Designing an antibody against a bacterial pyridoxamine 5'-phosphate oxidase N-terminal domain-containing protein

Target sequence: MQALNQEVIEAWENREGAIVLTTISPEGIPNAIYAGCVYLHENKQIVVADNYFNKTKQNIENGSKGSILFLTKERKSYQLKGTFSYHHQGPLYEEMKRINPPQHPGHAAVALHIEEVYKGAERLN

Starting antibody, numbered sequentially along each chain: VH: EVQLVESGGGLVQPGGSLRLSCAASGFTLSNYFMTWVRQAPGKGLEWVSYIGREGTVIYYADSVKGRFTISRDNSKNTLYLQMNSLRAEDTAVYYCARRRIREDLNGLDVWGQGTLVTVSS VL: DIQMTQSPSSLSASVGDRVTITCQASQDIGKYLNWYQQKPGKAPKLLIYDATVLHTGVPSRFSGSGSGTDFTFTISSLQPEDIATYYCQQSNVAPLTFGQGTKVEIK

All structures and changes in binding described here were computed, not measured.

1. When heavy-chain Arg99His and Asp104Glu and light-chain Asn92Thr were introduced into the starting antibody, predicted binding was weakened. These replacements fell in CDR-H3 and CDR-L3. Neither antibody could be placed reliably on the target, so there were no contacts to explain the decline, and the starting antibody remained the template.

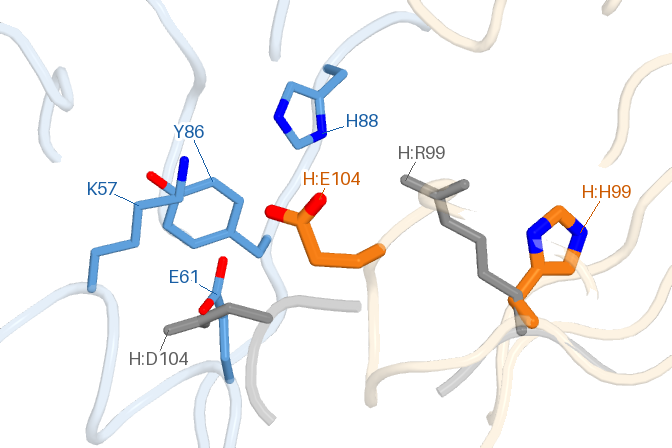
Heavy-chain Asp104Glu and Arg99His, with the old binder overlaid on the new pose, show old side chains in gray, new ones in orange and target Lys57, Glu61, Tyr86 and His88 in blue. Dashes in these pictures mark polar contacts in a single prediction; the text counts only contacts that most of the models share.

2. Summary for heavy-chain Gly55Glu and light-chain Ala94Tyr: a predicted setback. Both put larger side chains in place of very small ones, in CDR-H2 and CDR-L3 respectively. The binding position stayed uncertain, and neither replacement was kept.

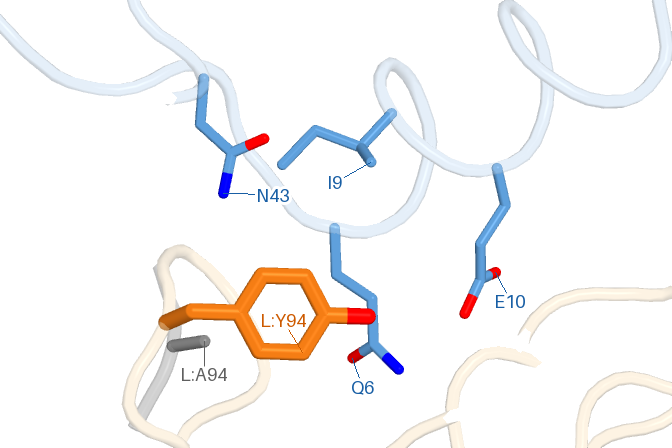
Light-chain Ala94Tyr is shown with target Gln6, Ile9, Glu10 and Asn43.

3. With light-chain Lys31Leu, the antibody was predicted to grip the target worse. Trading a positive charge in CDR-L1 for a hydrophobic side chain produced no trustworthy pose, leaving the cause unclear and the template unchanged.

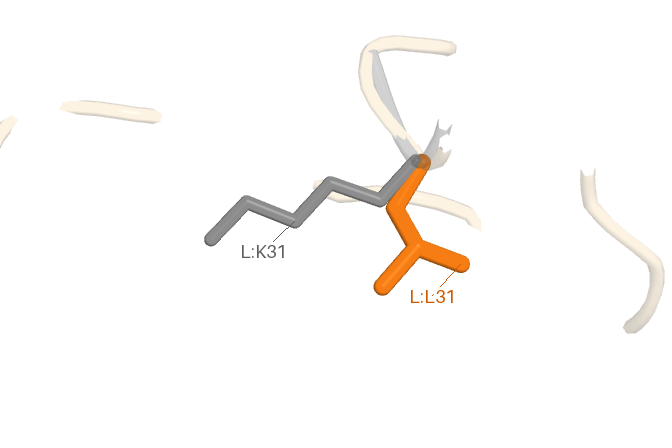
Light-chain Lys31Leu is shown with the old binder overlaid on the new pose and no target residue close enough to draw.

4. When heavy-chain Gly52His and Arg99Phe were introduced, modelled binding was weakened. Each added a ring, one to CDR-H2 and one to CDR-H3, but the antibody still had no well-defined place on the target. The pair was dropped, with no way to separate their effects.

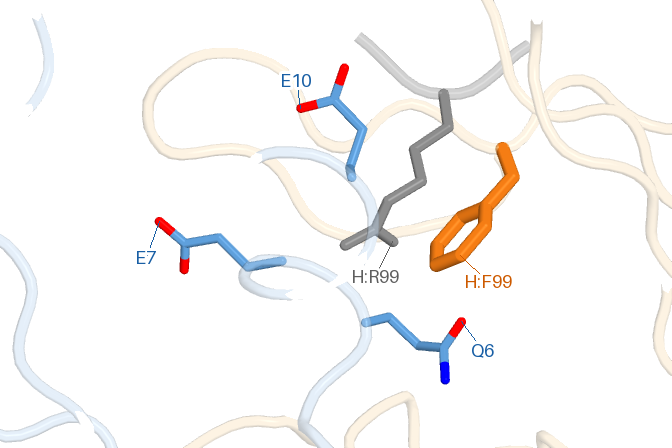
Heavy-chain Arg99Phe is shown with target Gln6, Glu7 and Glu10.

5. Summary for heavy-chain Phe33Trp: a predicted improvement. This single CDR-H1 replacement turned an uncertain complex into a well-defined one. The tryptophan lay against target Glu10 and Glu13, about a turn apart on a helix, and hydrogen-bonded to Glu13. Its indole offers a broader surface than phenylalanine, plus an NH donor, which probably suited this acidic patch. The design became the template.

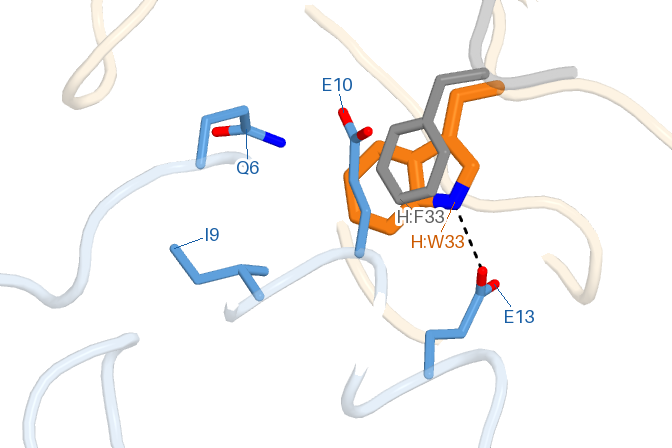
Heavy-chain Phe33Trp is shown with target Gln6, Ile9, Glu10 and Glu13.

6. With heavy-chain Trp33Arg and Arg53Tyr and light-chain Val93Asp, the computed grip was far worse. In the template, heavy-chain Arg53 in CDR-H2 had made a salt bridge and hydrogen bonds with target Glu13 and also bonded to target Asn14, while light-chain Val93 only grazed target Ala3 and Leu4. The new design had no dependable pose and was discarded. Removing both Trp33 and Arg53, two partners of target Glu13, was a plausible cause, though no replacement was isolated.

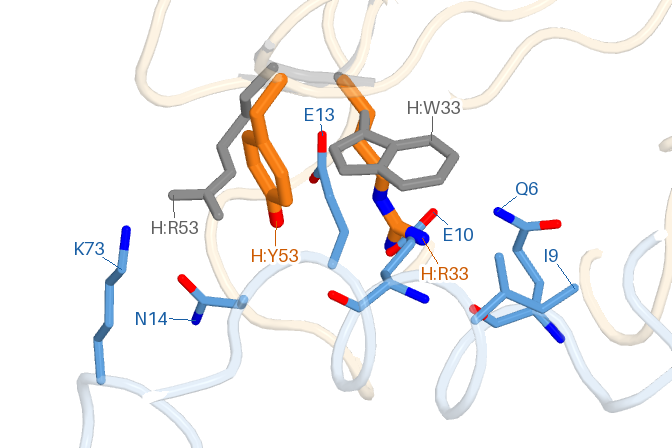
Heavy-chain Arg53Tyr and Trp33Arg are overlaid on the earlier pose, near target Glu10, Glu13, Asn14 and Lys73.

7. When heavy-chain Arg53Asp and Arg102His and light-chain Asn92Tyr were introduced, predicted binding was greatly weakened. Heavy-chain Arg53 and Arg102 had formed salt bridges with target Glu13 and Glu74 respectively, and light-chain Asn92 had shared a backbone-to-backbone hydrogen bond with target Gln6. Afterwards the pose was no longer reliable. Losing two positive charges and putting an acid beside target Glu13 may have been responsible. The template stayed as it was.

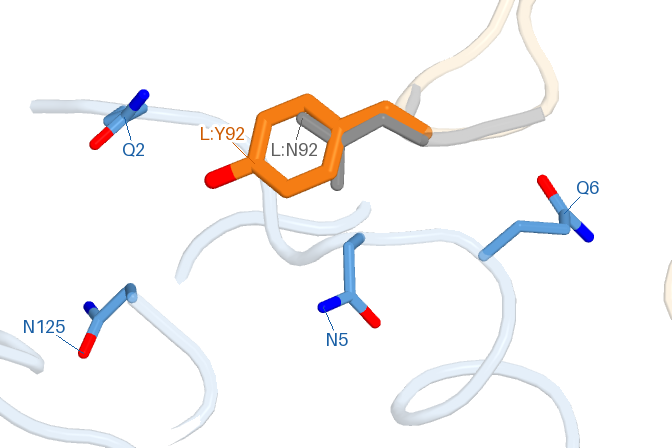
Light-chain Asn92Tyr is shown with target Gln2, Asn5, Gln6 and Asn125.

8. Summary for heavy-chain Gly52Lys and Ile101Phe and light-chain Tyr32Asn: a large predicted setback. Light-chain Tyr32 in CDR-L1 had rested against target Asn5 and Glu7, hydrogen-bonding to the latter. Heavy-chain Gly52 had just brushed target Glu13, and heavy-chain Ile101 had slight contact with target Glu10 and Asn14. The design lost its defined pose and was set aside. Asparagine may have been too short to replace the tyrosine, or lysine too bulky for the glycine's place.

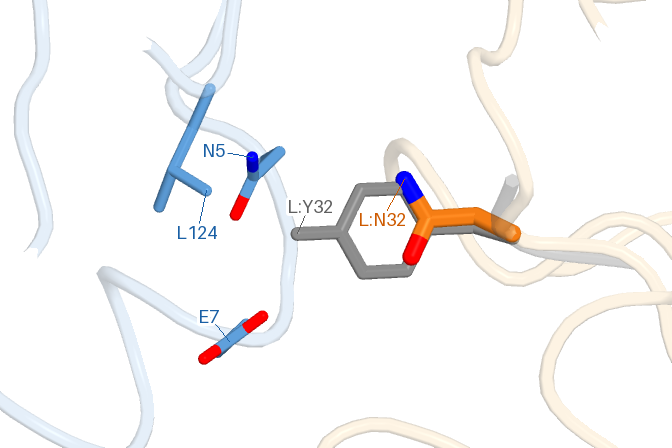
Light-chain Tyr32Asn is overlaid on the earlier pose, near target Asn5, Glu7 and Leu124.

9. With heavy-chain Tyr59Ala and Arg99Gly and light-chain Ser91Arg, the modelled grip was about the same. Heavy-chain Arg99 had lain against target Glu10 and formed a salt bridge with it, whereas glycine made no lasting contact. Light-chain Arg91 now bridged to that same glutamate, where serine had only skimmed target Gln6. One arginine may therefore have stood in for the other. Heavy-chain position 59 made marginal contact with target Asn43 either way. None of the three was carried forward.

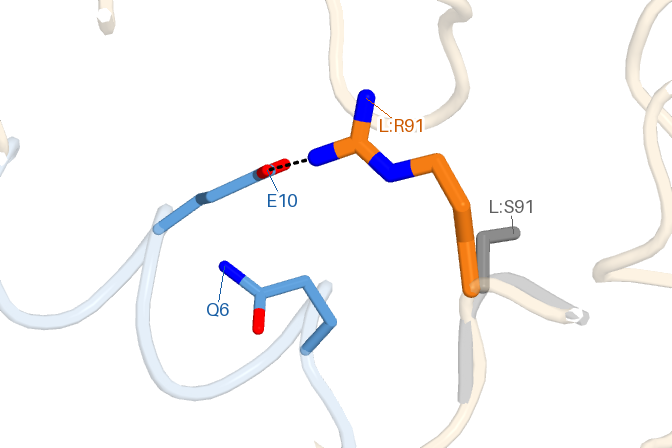
Light-chain Ser91Arg is shown with target Gln6 and Glu10.

10. When heavy-chain Ile101Phe and light-chain Val93Ile were introduced, predicted binding improved. The longer light-chain Ile93 settled against target Asn5, while heavy-chain Phe101 had no persistent target contact. The interface also shifted: heavy-chain Tyr50 gained a hydrogen bond to target Asn43, heavy-chain Glu54 a salt bridge with target Lys73, and heavy-chain Val57 close contact with target Glu13. A few contacts went, including the salt bridge from heavy-chain Asp104 to target Lys119. The benefit may have come from this reseating, and both replacements entered the template.

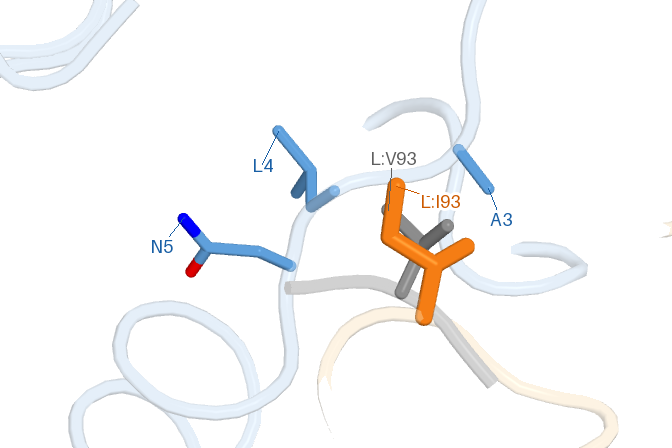
Light-chain Val93Ile is shown with target Ala3, Leu4 and Asn5.

11. Summary for heavy-chain Val57Ile: a predicted improvement. Valine at this CDR-H2 position had leaned only on target Glu13, but isoleucine also reached target Ile9 on the helix and Leu40 on a strand. One extra carbon apparently let it cover a small hydrophobic patch. Light-chain Ile93 gained contact with target Gln2 and Ala3, and the design became the template even though heavy-chain Glu54 lost its bonds to target Glu13 and Lys73.

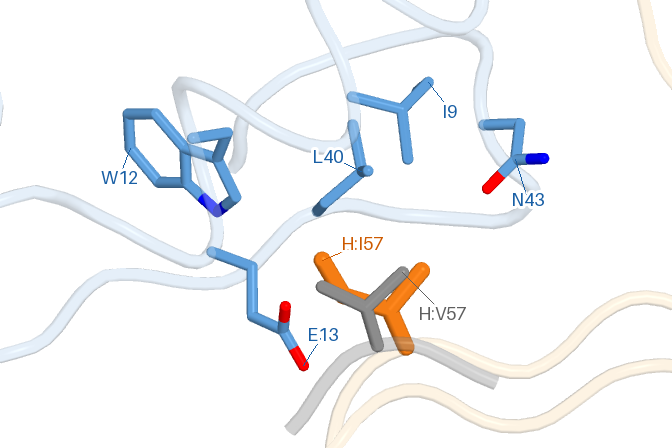
Heavy-chain Val57Ile is shown with target Ile9, Trp12, Glu13, Leu40 and Asn43.

12. With heavy-chain Asp104Ser, the antibody was expected to grip the target about the same. Neither side chain at this CDR-H3 position held a steady contact with the target. Neighbouring heavy-chain Glu103 was no longer close to the like-charged target Glu74, but that brought no evident benefit, and the template kept its aspartate.

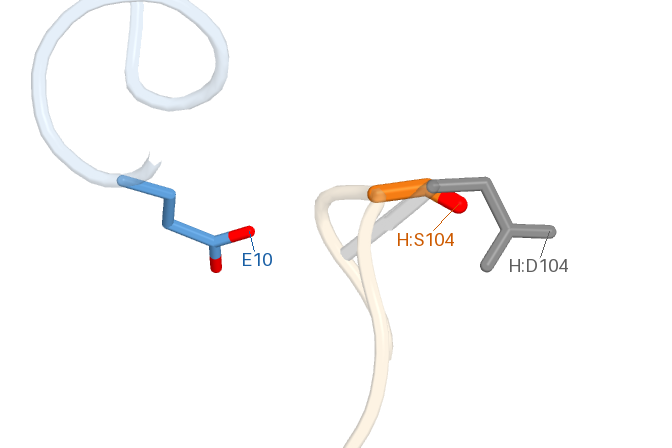
Heavy-chain Asp104Ser is shown with target Glu10.

13. When heavy-chain Leu29Phe and Asp104Ser and light-chain Leu96Phe were introduced, computed binding was greatly weakened. The contacts explained little. Light-chain position 96 lay against target Gln6 before and after, neither heavy-chain position engaged the target, and heavy-chain Glu103 lost both a salt bridge with target Lys76 and its unfavourable closeness to target Glu74. Asp104Ser had been neutral alone, so suspicion fell on the phenylalanines. Position 29 usually faces inward, where a larger ring might have disturbed the loop carrying heavy-chain Trp33. The design was not kept.

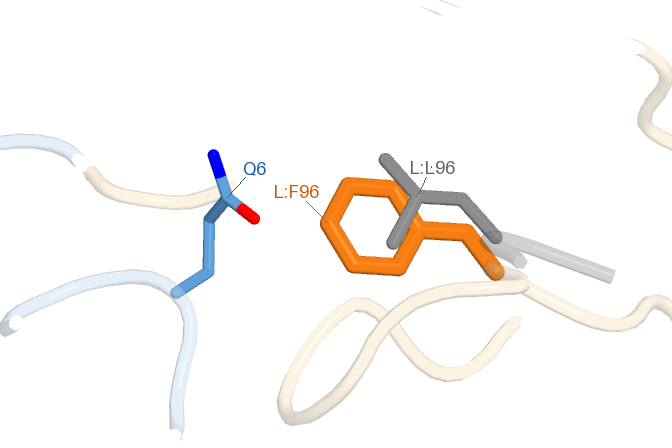
Light-chain Leu96Phe is shown with target Gln6.

14. Summary for heavy-chain Arg53Gly and light-chain Ser91Tyr: a predicted setback. Glycine preserved the backbone hydrogen bond to target Glu13 but gave up the arginine's salt bridge and packing there, along with its hydrogen bond to target Asn14. Light-chain Tyr91 touched target Gln6 as lightly as serine had. Heavy-chain Glu54 picked up contacts with target Glu13, while heavy-chain Tyr59 and Lys65 lost theirs with target Glu42. The missing arginine was the likelier cause, and the template was retained.

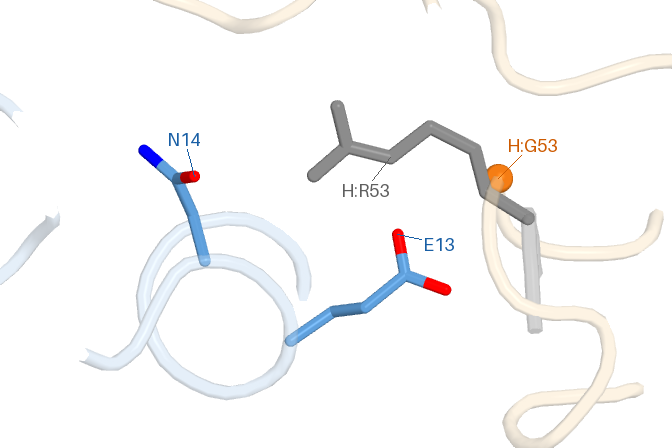
Heavy-chain Arg53Gly is shown with target Glu13 and Asn14.

15. With heavy-chain Arg99Phe and Leu105Val and light-chain Leu96Phe, the predicted grip was better. Heavy-chain Phe99 gave up the salt bridge with target Glu10 and only grazed target Gln6. Light-chain Phe96 sat against target Gln6 as leucine had, and heavy-chain position 105 stayed out of steady contact. These contacts did not account for the gain, though a better fit among the loops might have. Both phenylalanines had appeared in weaker designs (4 and 13), so their effects probably depended on context. Heavy-chain Glu103 again lost its bridge to target Lys76, making that an unlikely explanation for design 13. All three replacements joined the template.

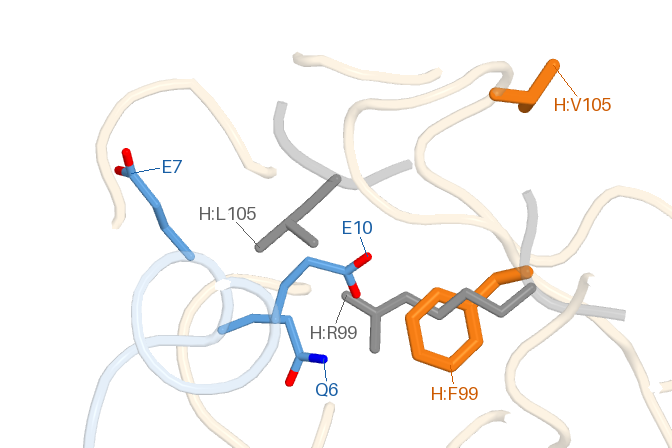
Heavy-chain Arg99Phe and Leu105Val are shown with target Gln6, Glu7 and Glu10.

16. When light-chain Ile93Val was introduced, predicted binding was left essentially unchanged. Restoring valine lost the contact with target Gln2 but preserved those with target Ala3 and Asn5. The extra carbon thus seemed to matter little in this template, a reason not to credit isoleucine alone for design 10. The template kept Ile93.

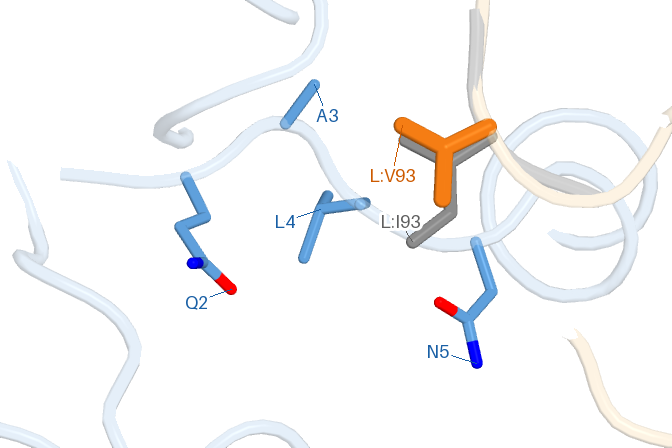
Light-chain Ile93Val is shown with target Gln2, Ala3, Leu4 and Asn5.

17. Summary for light-chain Thr52Ser: a neutral change in the predictions. This CDR-L2 position had no sustained target contact with either residue. Heavy-chain Glu103 came close to target Glu74 again, at no apparent cost, and the replacement was not adopted.

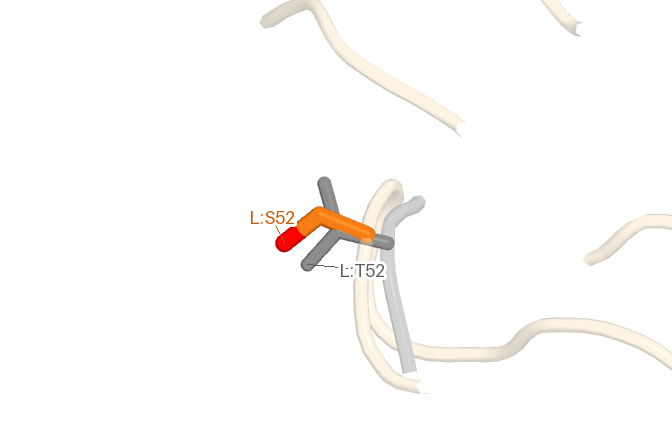
Light-chain Thr52Ser is shown with no target residue close enough to draw.

Design 15 was the best overall, with a confidently modelled interface and far better predicted binding than the starting antibody. It carried heavy-chain Phe33Trp, Val57Ile, Arg99Phe, Ile101Phe and Leu105Val, and light-chain Val93Ile and Leu96Phe.

Final sequence: VH: EVQLVESGGGLVQPGGSLRLSCAASGFTLSNYWMTWVRQAPGKGLEWVSYIGREGTIIYYADSVKGRFTISRDNSKNTLYLQMNSLRAEDTAVYYCARFRFREDVNGLDVWGQGTLVTVSS VL: DIQMTQSPSSLSASVGDRVTITCQASQDIGKYLNWYQQKPGKAPKLLIYDATVLHTGVPSRFSGSGSGTDFTFTISSLQPEDIATYYCQQSNIAPFTFGQGTKVEIK

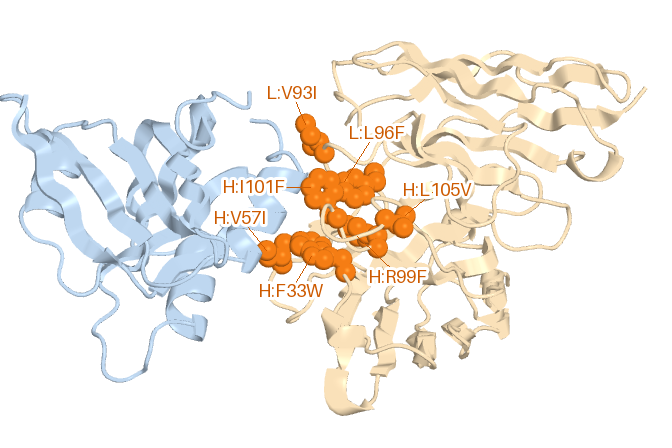
The whole final complex is shown with the target in pale blue, the antibody in pale orange and side chains that differ from the start as orange spheres.

The predictions favored an antibody that covered the target's acidic helix from Gln6 to Glu13 with aromatic side chains and hydrogen-bond donors. The clearest gains came from tryptophan at heavy-chain 33, which finally lay across target Ile9, Glu10 and Glu13 and bonded to both glutamates, and isoleucine at heavy-chain 57, which reached target Ile9 and Leu40. Arginine was favored at heavy-chain 53, where it formed salt bridges with the same glutamates. Every design that removed it fared worse, although each carried other replacements too.

Around that core, heavy-chain Tyr50 hydrogen-bonded to target Gln6 and Asn43, heavy-chain Tyr59 rested on target Glu42 and Asn43, and heavy-chain Phe101 had come to lie against target Gln6, Glu7 and Glu10. Light-chain Phe96 and the backbone of light-chain Asn92 also met target Gln6. By the target's N-terminus, light-chain Gln27 bonded to target Gln2, and either isoleucine or valine served at light-chain 93.

The predictions argued against stripping target Glu13 of its partners and, less firmly because the replacements came in groups, against an acid at heavy-chain 53, bulk at heavy-chain 29 or 52, and shortening light-chain Tyr32. They offered little reward for changes at heavy-chain 104 or light-chain 52, and salt bridges from CDR-H3 proved dispensable in the best design. What they favored most was a close fit along the helix, with a donor and a positive charge facing its glutamates.